Client: My target is bacterial holo-[acyl-carrier-protein] synthase, and my binder is a 120-residue nanobody.

Target sequence: MVLGVGLDLVELERIKKIYQRYGNRFAQKILGTKELAHFQEKKNKIEFLASRFAVKEATVKALGTGFTQGINFKDIETLNTPQGKPYLSLSGEAKIWFQKLGAKHSWLSLTHNTLVAGAVVILEG

Starting nanobody: EVQLVESGGGLVQAGGSLRLSCAASGFTSGILETDWYRQAPGKQRVVVASIYNAGSTKYSNSVKGRFTISRDNAKNTVYLQMNSLKPEDTAVYYCAAEVLKDIGIALLYWGQGTQVTVSS

Here is the predicted structure of the unmutated complex.
């Protein structure tokens, strides 16, 4: 049973401007610890930040909360299996809300072009 | 639920060694990876070592060559062998596990942490 769907689009130029102004302080505010470690190895910093920001927004839309109820950007990480497949890792209040909804599965898809990064998150019970 | 309990912290002289243990209990069959994090006073928590379900490992540059992460599946325990300890290794060390719930989702579980103090 689908419990929530979230979709978000993030303009790369907006992320670029924020990153030019705040640098790694922006990344440290929005990325979880493992995402931040991965980010430091990435060549395309803007694309990475935009895609992760889109996933975090899509996730809280799917939860139905937004960034309320104590949910932090860092609580929602996109990580990879050893085979390279992306998955959501939830901690903190995002984990609690996921469990309260009775959610058991998530589906994540990411895409980008030269202008935007997009993410869709589906939560199933 | 997965529960993680760290042990093995303490006070040690620079150049010395400690072995940390992370014992997992509860629903452990879904653990994808286990990580050691540390948080020094006034600093952000950082990941220092990881061991994946398939057995591969990853280390931060600050501990590479000095720390070794390993796993005993029979005991559901992950270890961090810390050699050549330096005062800058002083921190609370946390064990954490990414637990696969099903397709596309893992939940992160934390231990309570164990203090490591390295004196000069």
């Amino acid at each position: 049973m689908v419990l929530g769907v979230g979709l978000d689009l993030v303009e790369l130029e907006r992320i670029k401007k924020i990153y030019q102004r705040y640098g790694n302080r922006f990344a440290q505010k929005i990325l979880g610890t493992k995402e931040l470690a991965h980010f430091q190895e990435k060549k395309n910093k803007i694309e990475f930040l935009a895609s992760r920001f889109a996933v975090k927004e899509a996730t809280v839309k799917a939860l139905g909360t937004g960034f309320t109820q104590g949910i932090n950007f860092k609580d929602i990480e996109t990580l990879n299996t050893p085979q390279g497949k992306p998955y959501l890792s939830l901690s903190g209040e995002a984990k609690i809300w996921f469990q309260k909804l009775g959610a058991k599965h998530s589906w994540l898809s990411l895409t980008h072009n030269t202008l935007v990064a997009g993410a869709v998150v589906i939560l199933e019970g | 639920e997965v529960q993680l309990v760290e042990s093995g912290g303490g006070l040690v002289q620079a150049g010395g060694s400690l072995r940390l243990s992370c014992a997992a209990s509860g629903f452990t069959s879904g653990i994808l990876e286990t990580d050691w994090y540390r948080q020094a006073p006034g600093k952000q928590r950082v990941v220092v070592a990881s061991i994946y379900n398939a057995g591969s490992t990853k280390y931060s540059n600050s501990v590479k060559g000095r720390f070794t992460i390993s796993r005993d599946n029979a005991k559901n325990t992950v270890y961090l062998q810390m050699n050549s300890l330096k005062p800058e290794d002083t921190a609370v060390y946390y064990c954490a596990a990414e637990v696969l719930k099903d397709i596309g989702i893992a939940l992160l579980y934390w231990g309570q942490g164990t203090q490591v103090t390295v004196s000069s």

What does the site look like?

Consultant: Numbering each chain sequentially, without an antibody scheme, the nanobody's CDR3 pairs backbone to backbone with a target strand at L88 and L90, beside a helix bearing K95, F98 and Q99. CDR1 and the framework meet target T33 and K34, while CDR2 reaches the target loop at P82. All structures and binding effects here are computed rather than measured, and may be mistaken.

Client: In CDR3, D102 rests against target H105 and hydrogen-bonds to it. Is the predicted effect of D102S on affinity positive, negative, or null?

Consultant: Positive. Serine stays against H105 and hydrogen-bonds to the backbone of target K104 and H105. A small hydroxyl that can both donate and accept probably suits this backbone better than a carboxylate. This design becomes the baseline, the best so far, on which the next substitution is made.

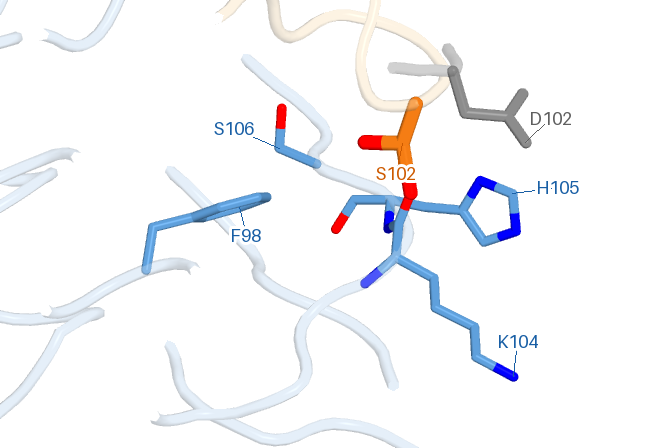
D102S beside target F98, K104, H105 and S106, with the old side chain gray, the new one orange and target residues blue. Each close-up shows one of several predicted models, with close polar atoms joined by dashes; some don't hold up in repeat predictions, and the text doesn't count them.

Client: L100, also in CDR3, makes no steady contact with the target. Does the L100W variant lose predicted affinity?

Consultant: No, it is roughly preserved. Tryptophan finds no lasting partner either, so its extra surface apparently goes unused. The baseline keeps leucine.

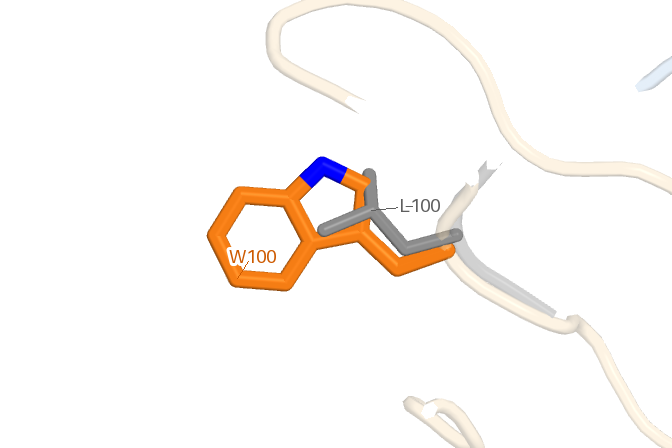
L100W, with no target residue near enough to be drawn.

Client: A54 in CDR2 likewise lacks a steady contact. Is A54D expected to be deleterious to binding?

Consultant: No; it is predicted to be advantageous. Aspartate reaches target P82, and a somewhat longer, polar side chain may fit well along this loop. A54D joins the baseline.

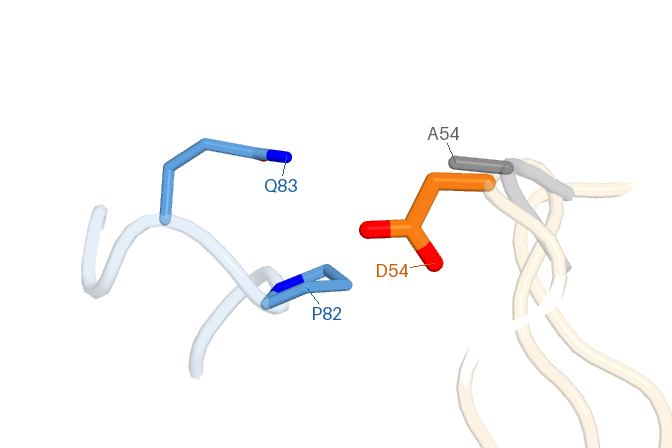
A54D beside target P82 and Q83.

Client: With D54 in place, binder L100 still has no regular partner. Is modelled binding diminished in the L100W variant of this baseline?

Consultant: Yes, greatly diminished. The tryptophan now lies against target Y87, but that added contact does not explain the loss. Leucine stays.

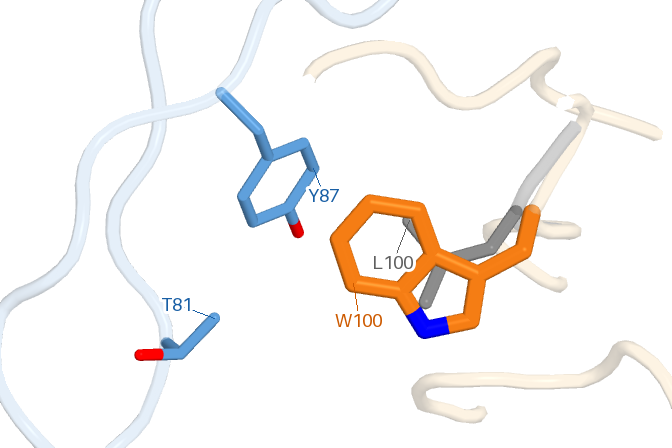
L100W beside target T81 and Y87.

Client: L108 in CDR3 touches target S91, and its backbone hydrogen-bonds to target L90 and K95. Will the target be bound less tightly after L108Y?

Consultant: Yes, far less tightly, by prediction. Tyrosine keeps those contacts, and binder A106 gains one with target S89. However, binder E33 loses its hydrogen bond to target Y87, and binder D35 and Y37 lose their packing against target K34 and T33, respectively. The larger ring may shift how the whole nanobody sits, so the baseline retains L108.

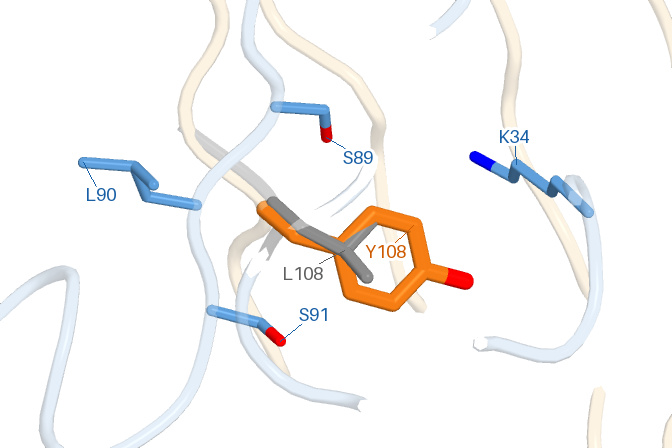
L108Y with target K34, S89, L90 and S91.

Client: Y109 in CDR3 only grazes target K95 and Q99. What is the impact of Y109D on binding strength?

Consultant: Predicted strength is essentially unaffected. Aspartate forms a salt bridge with target K95, but the cost of drawing both charges away from water may cancel the benefit. The substitution is not carried forward.

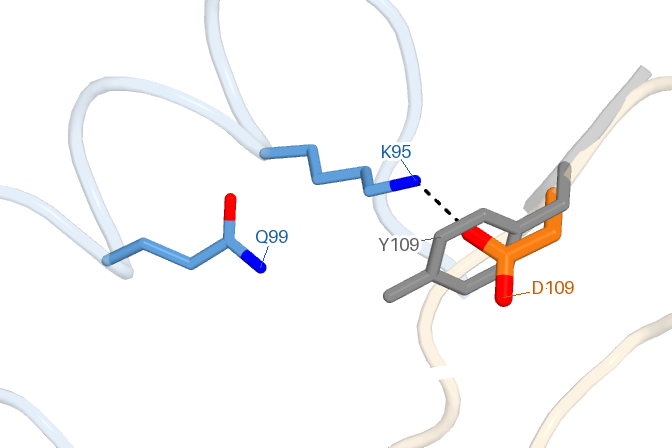
Y109D beside target K95 and Q99.

Client: A106 in CDR3 sits against target Y87 and pairs with the backbone of target L88 and L90. Is the effect of A106N on affinity positive, negative, or null?

Consultant: Strongly negative in the prediction, which gives no reliable bound arrangement and so no new contacts to interpret. My inference is that strand pairing holds this position too close to the target to accommodate asparagine. Alanine stays.

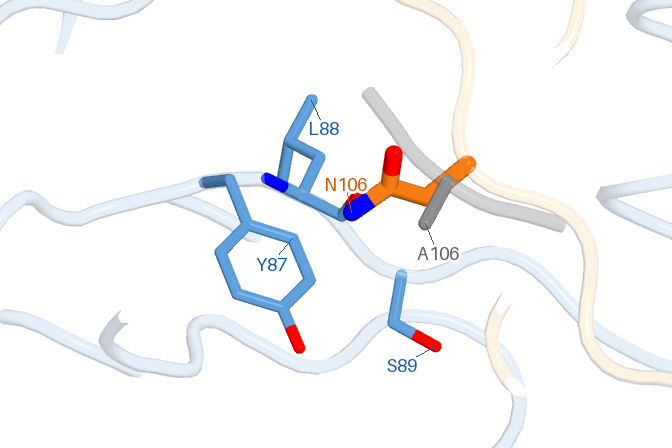
A106N laid onto the baseline's pose, with target Y87, L88 and S89.

Client: Its neighbour I105 nestles among target L88, L90, F98 and S106. Does the I105Y variant lose affinity?

Consultant: Yes, much of the predicted affinity is lost, and the nanobody again cannot be placed with confidence. This largely hydrophobic pocket probably has trouble accepting a long ring with a polar tip. The baseline is unchanged.

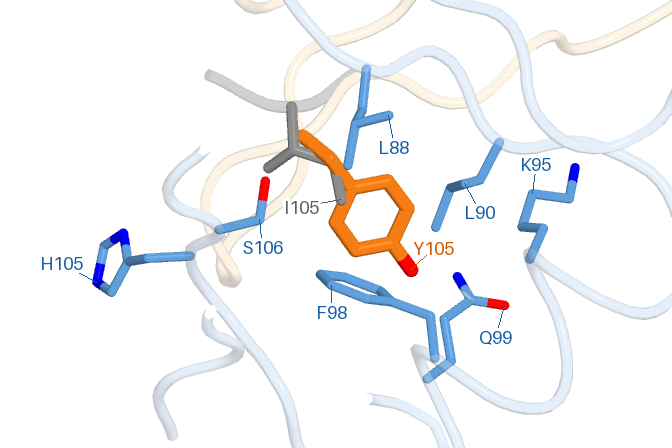
I105Y laid onto the baseline's pose, with target residues including L88, L90, F98 and S106.

Client: I105L puts an isomer of isoleucine into that same pocket. Is it deleterious to binding?

Consultant: Yes, it is predicted to be severely deleterious. Leucine touches the same target residues, so the contacts alone give no explanation. Shape may matter: isoleucine branches nearer the backbone, which favors a strand conformation and could fill the pocket more snugly. I105 remains.

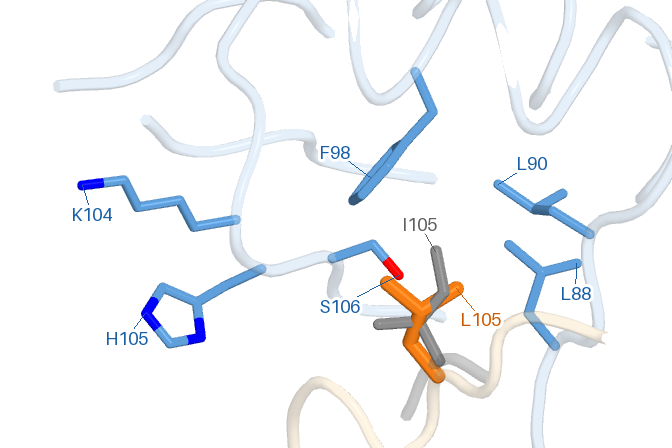
I105L among target residues including L88, L90, F98 and S106.

Client: In CDR2, Y52 leans on target P82. Is binding diminished in the Y52K variant?

Consultant: Yes, modelled binding is sharply diminished. Lysine still touches P82 and adds a hydrogen bond to the backbone of target N80, while binder S102 gains one to the backbone of target H105. But binder E33 loses its bond to target Y87, and binder Y37 comes off target K34. A flat ring against proline probably seats the nanobody better than a flexible chain. Tyrosine is kept.

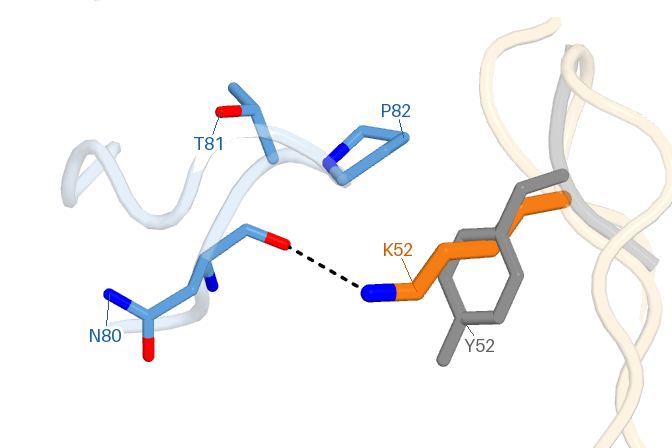
Y52K beside target N80, T81 and P82.

Client: Back at binder I105, amid target L88, L90, F98 and S106, will the target be bound less tightly after I105E?

Consultant: Yes, it is expected to be held far less tightly. The nanobody adopts a different pose, with the glutamate forming a salt bridge to target R14. Burying a charge in the original pocket is probably too costly. The baseline keeps isoleucine.

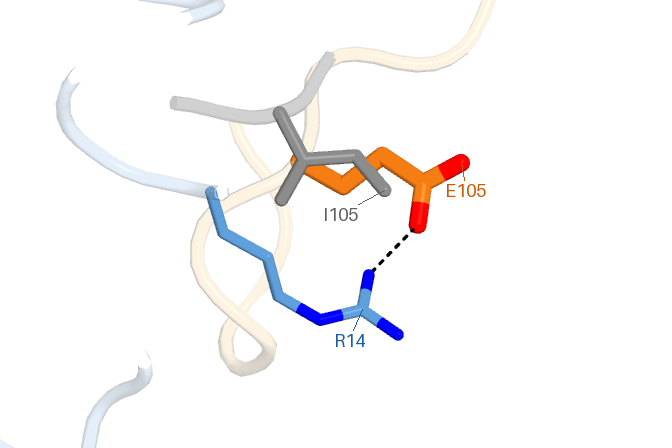
I105E with target R14, the baseline binder laid onto the variant's pose.

Client: The baseline's D54 in CDR2 contacts target P82. What impact does D54W have on binding strength?

Consultant: Computed strength decreases steeply. Tryptophan touches P82, but binder Y52 no longer does. The links from binder E33 to target Y87 and from binder Y37 to target K34 also go, although binder R45 gains a backbone hydrogen bond to target T33. The bulky ring seems to displace Y52 and disturb the wider interface. D54 stays.

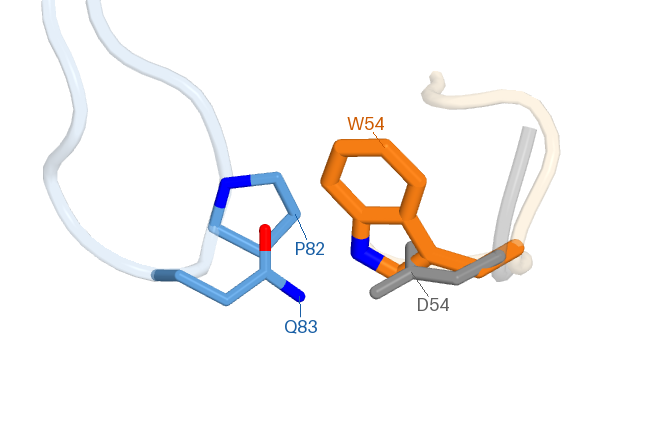
D54W beside target P82 and Q83.

Client: K101 in CDR3 just brushes target K104. Is the predicted effect of K101F on affinity positive, negative, or null?

Consultant: Positive. Phenylalanine settles against target F98, A103 and K104. It plausibly extends the hydrophobic contact around F98, and removing a positive charge near K104 may help too. K101F enters the baseline.

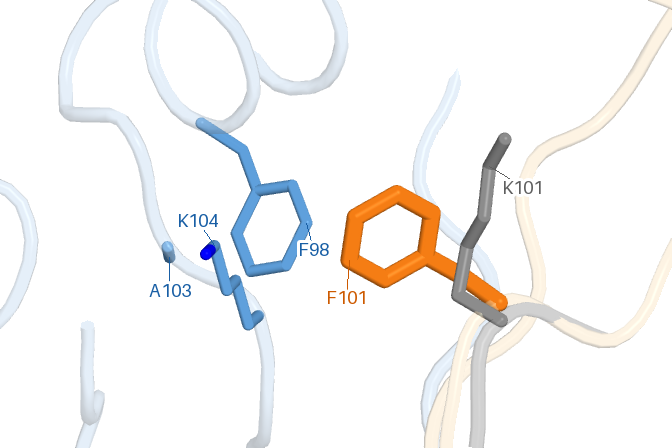
K101F with target F98, A103 and K104.

Client: Next to the new F101, binder L100 still has no steady contact. Does the L100W variant lose affinity in this setting?

Consultant: No, predicted affinity is about the same. Tryptophan touches target Y87, as it does in the design where it fares much worse, so that contact cannot account for the difference. Its effect appears to depend on the surrounding sequence. Leucine is retained.

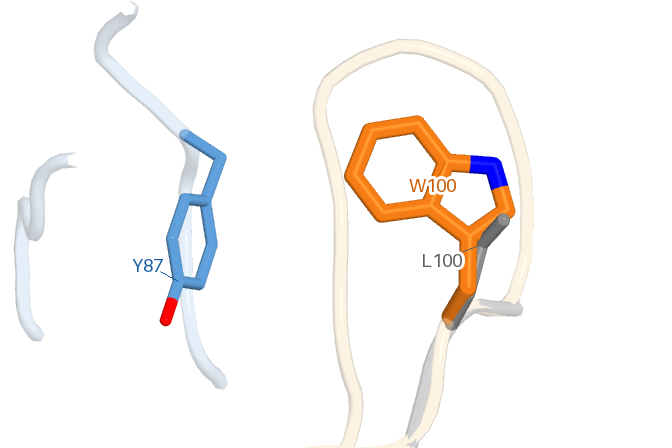
L100W beside target Y87.

Client: I103 in CDR3 makes only glancing contact with target S106. Is I103P deleterious to binding?

Consultant: No; the prediction is that it is advantageous. Proline touches S106 just as lightly, so contacts do not explain the gain. Its ring restricts the backbone and may hold the loop nearer its bound shape. I103P is carried forward.

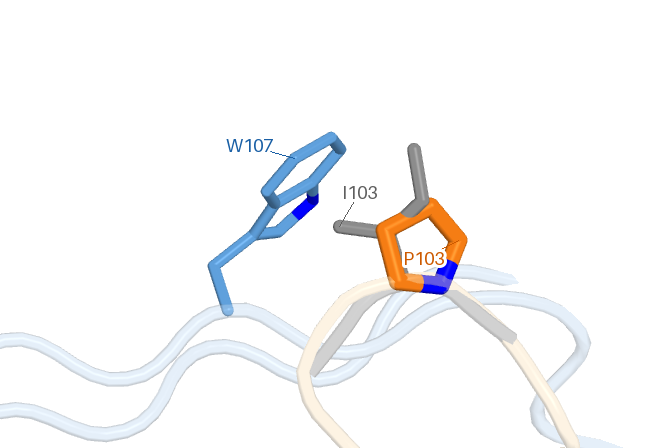
I103P near target W107.

Client: Which design is best overall?

Consultant: A54D+K101F+S102 and P103 make up the changed positions, giving A54D+K101F+D102S+I103P. It is predicted to bind far better than the start, with a confidently modelled interface.

Final sequence: EVQLVESGGGLVQAGGSLRLSCAASGFTSGILETDWYRQAPGKQRVVVASIYNDGSTKYSNSVKGRFTISRDNAKNTVYLQMNSLKPEDTAVYYCAAEVLFSPGIALLYWGQGTQVTVSS

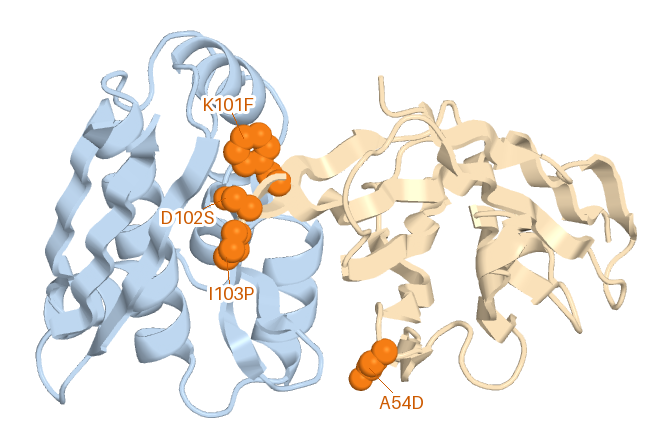
The final complex, with the target pale blue, the binder pale orange and the side chains of A54D+K101F+D102S+I103P as orange spheres.

Client: So what does this target want from a binder?

Consultant: The predictions favor a CDR3 whose backbone, at G104, A106 and L108, pairs with target L88 and L90. Along that stretch of the binder, they favor isoleucine at 105 in the hydrophobic pocket, a small alanine at 106, and leucine over tyrosine at 108. Just before it, they favor an aromatic ring at 101 against target F98, a small hydrogen-bonding side chain at 102, and proline at 103.

In CDR2, they favor tyrosine at 52 against target P82 and a compact, polar aspartate at 54, which also hydrogen-bonds to target Q83 in the final model. There, binder E33, D35 and E98 form salt bridges with target K34, binder Y37 and V47 cover target T33 and K34, and binder L107 lies along the helix bearing target F98, though no substitution tests those positions.

The predictions argue against extra bulk at binder positions 54, 106 and 108, lysine at 52, and even a conservative replacement at 105. Tryptophan at 100 and a salt bridge from 109 bring no predicted gain. Above all, they disfavor winning a local contact while loosening the rest of the interface.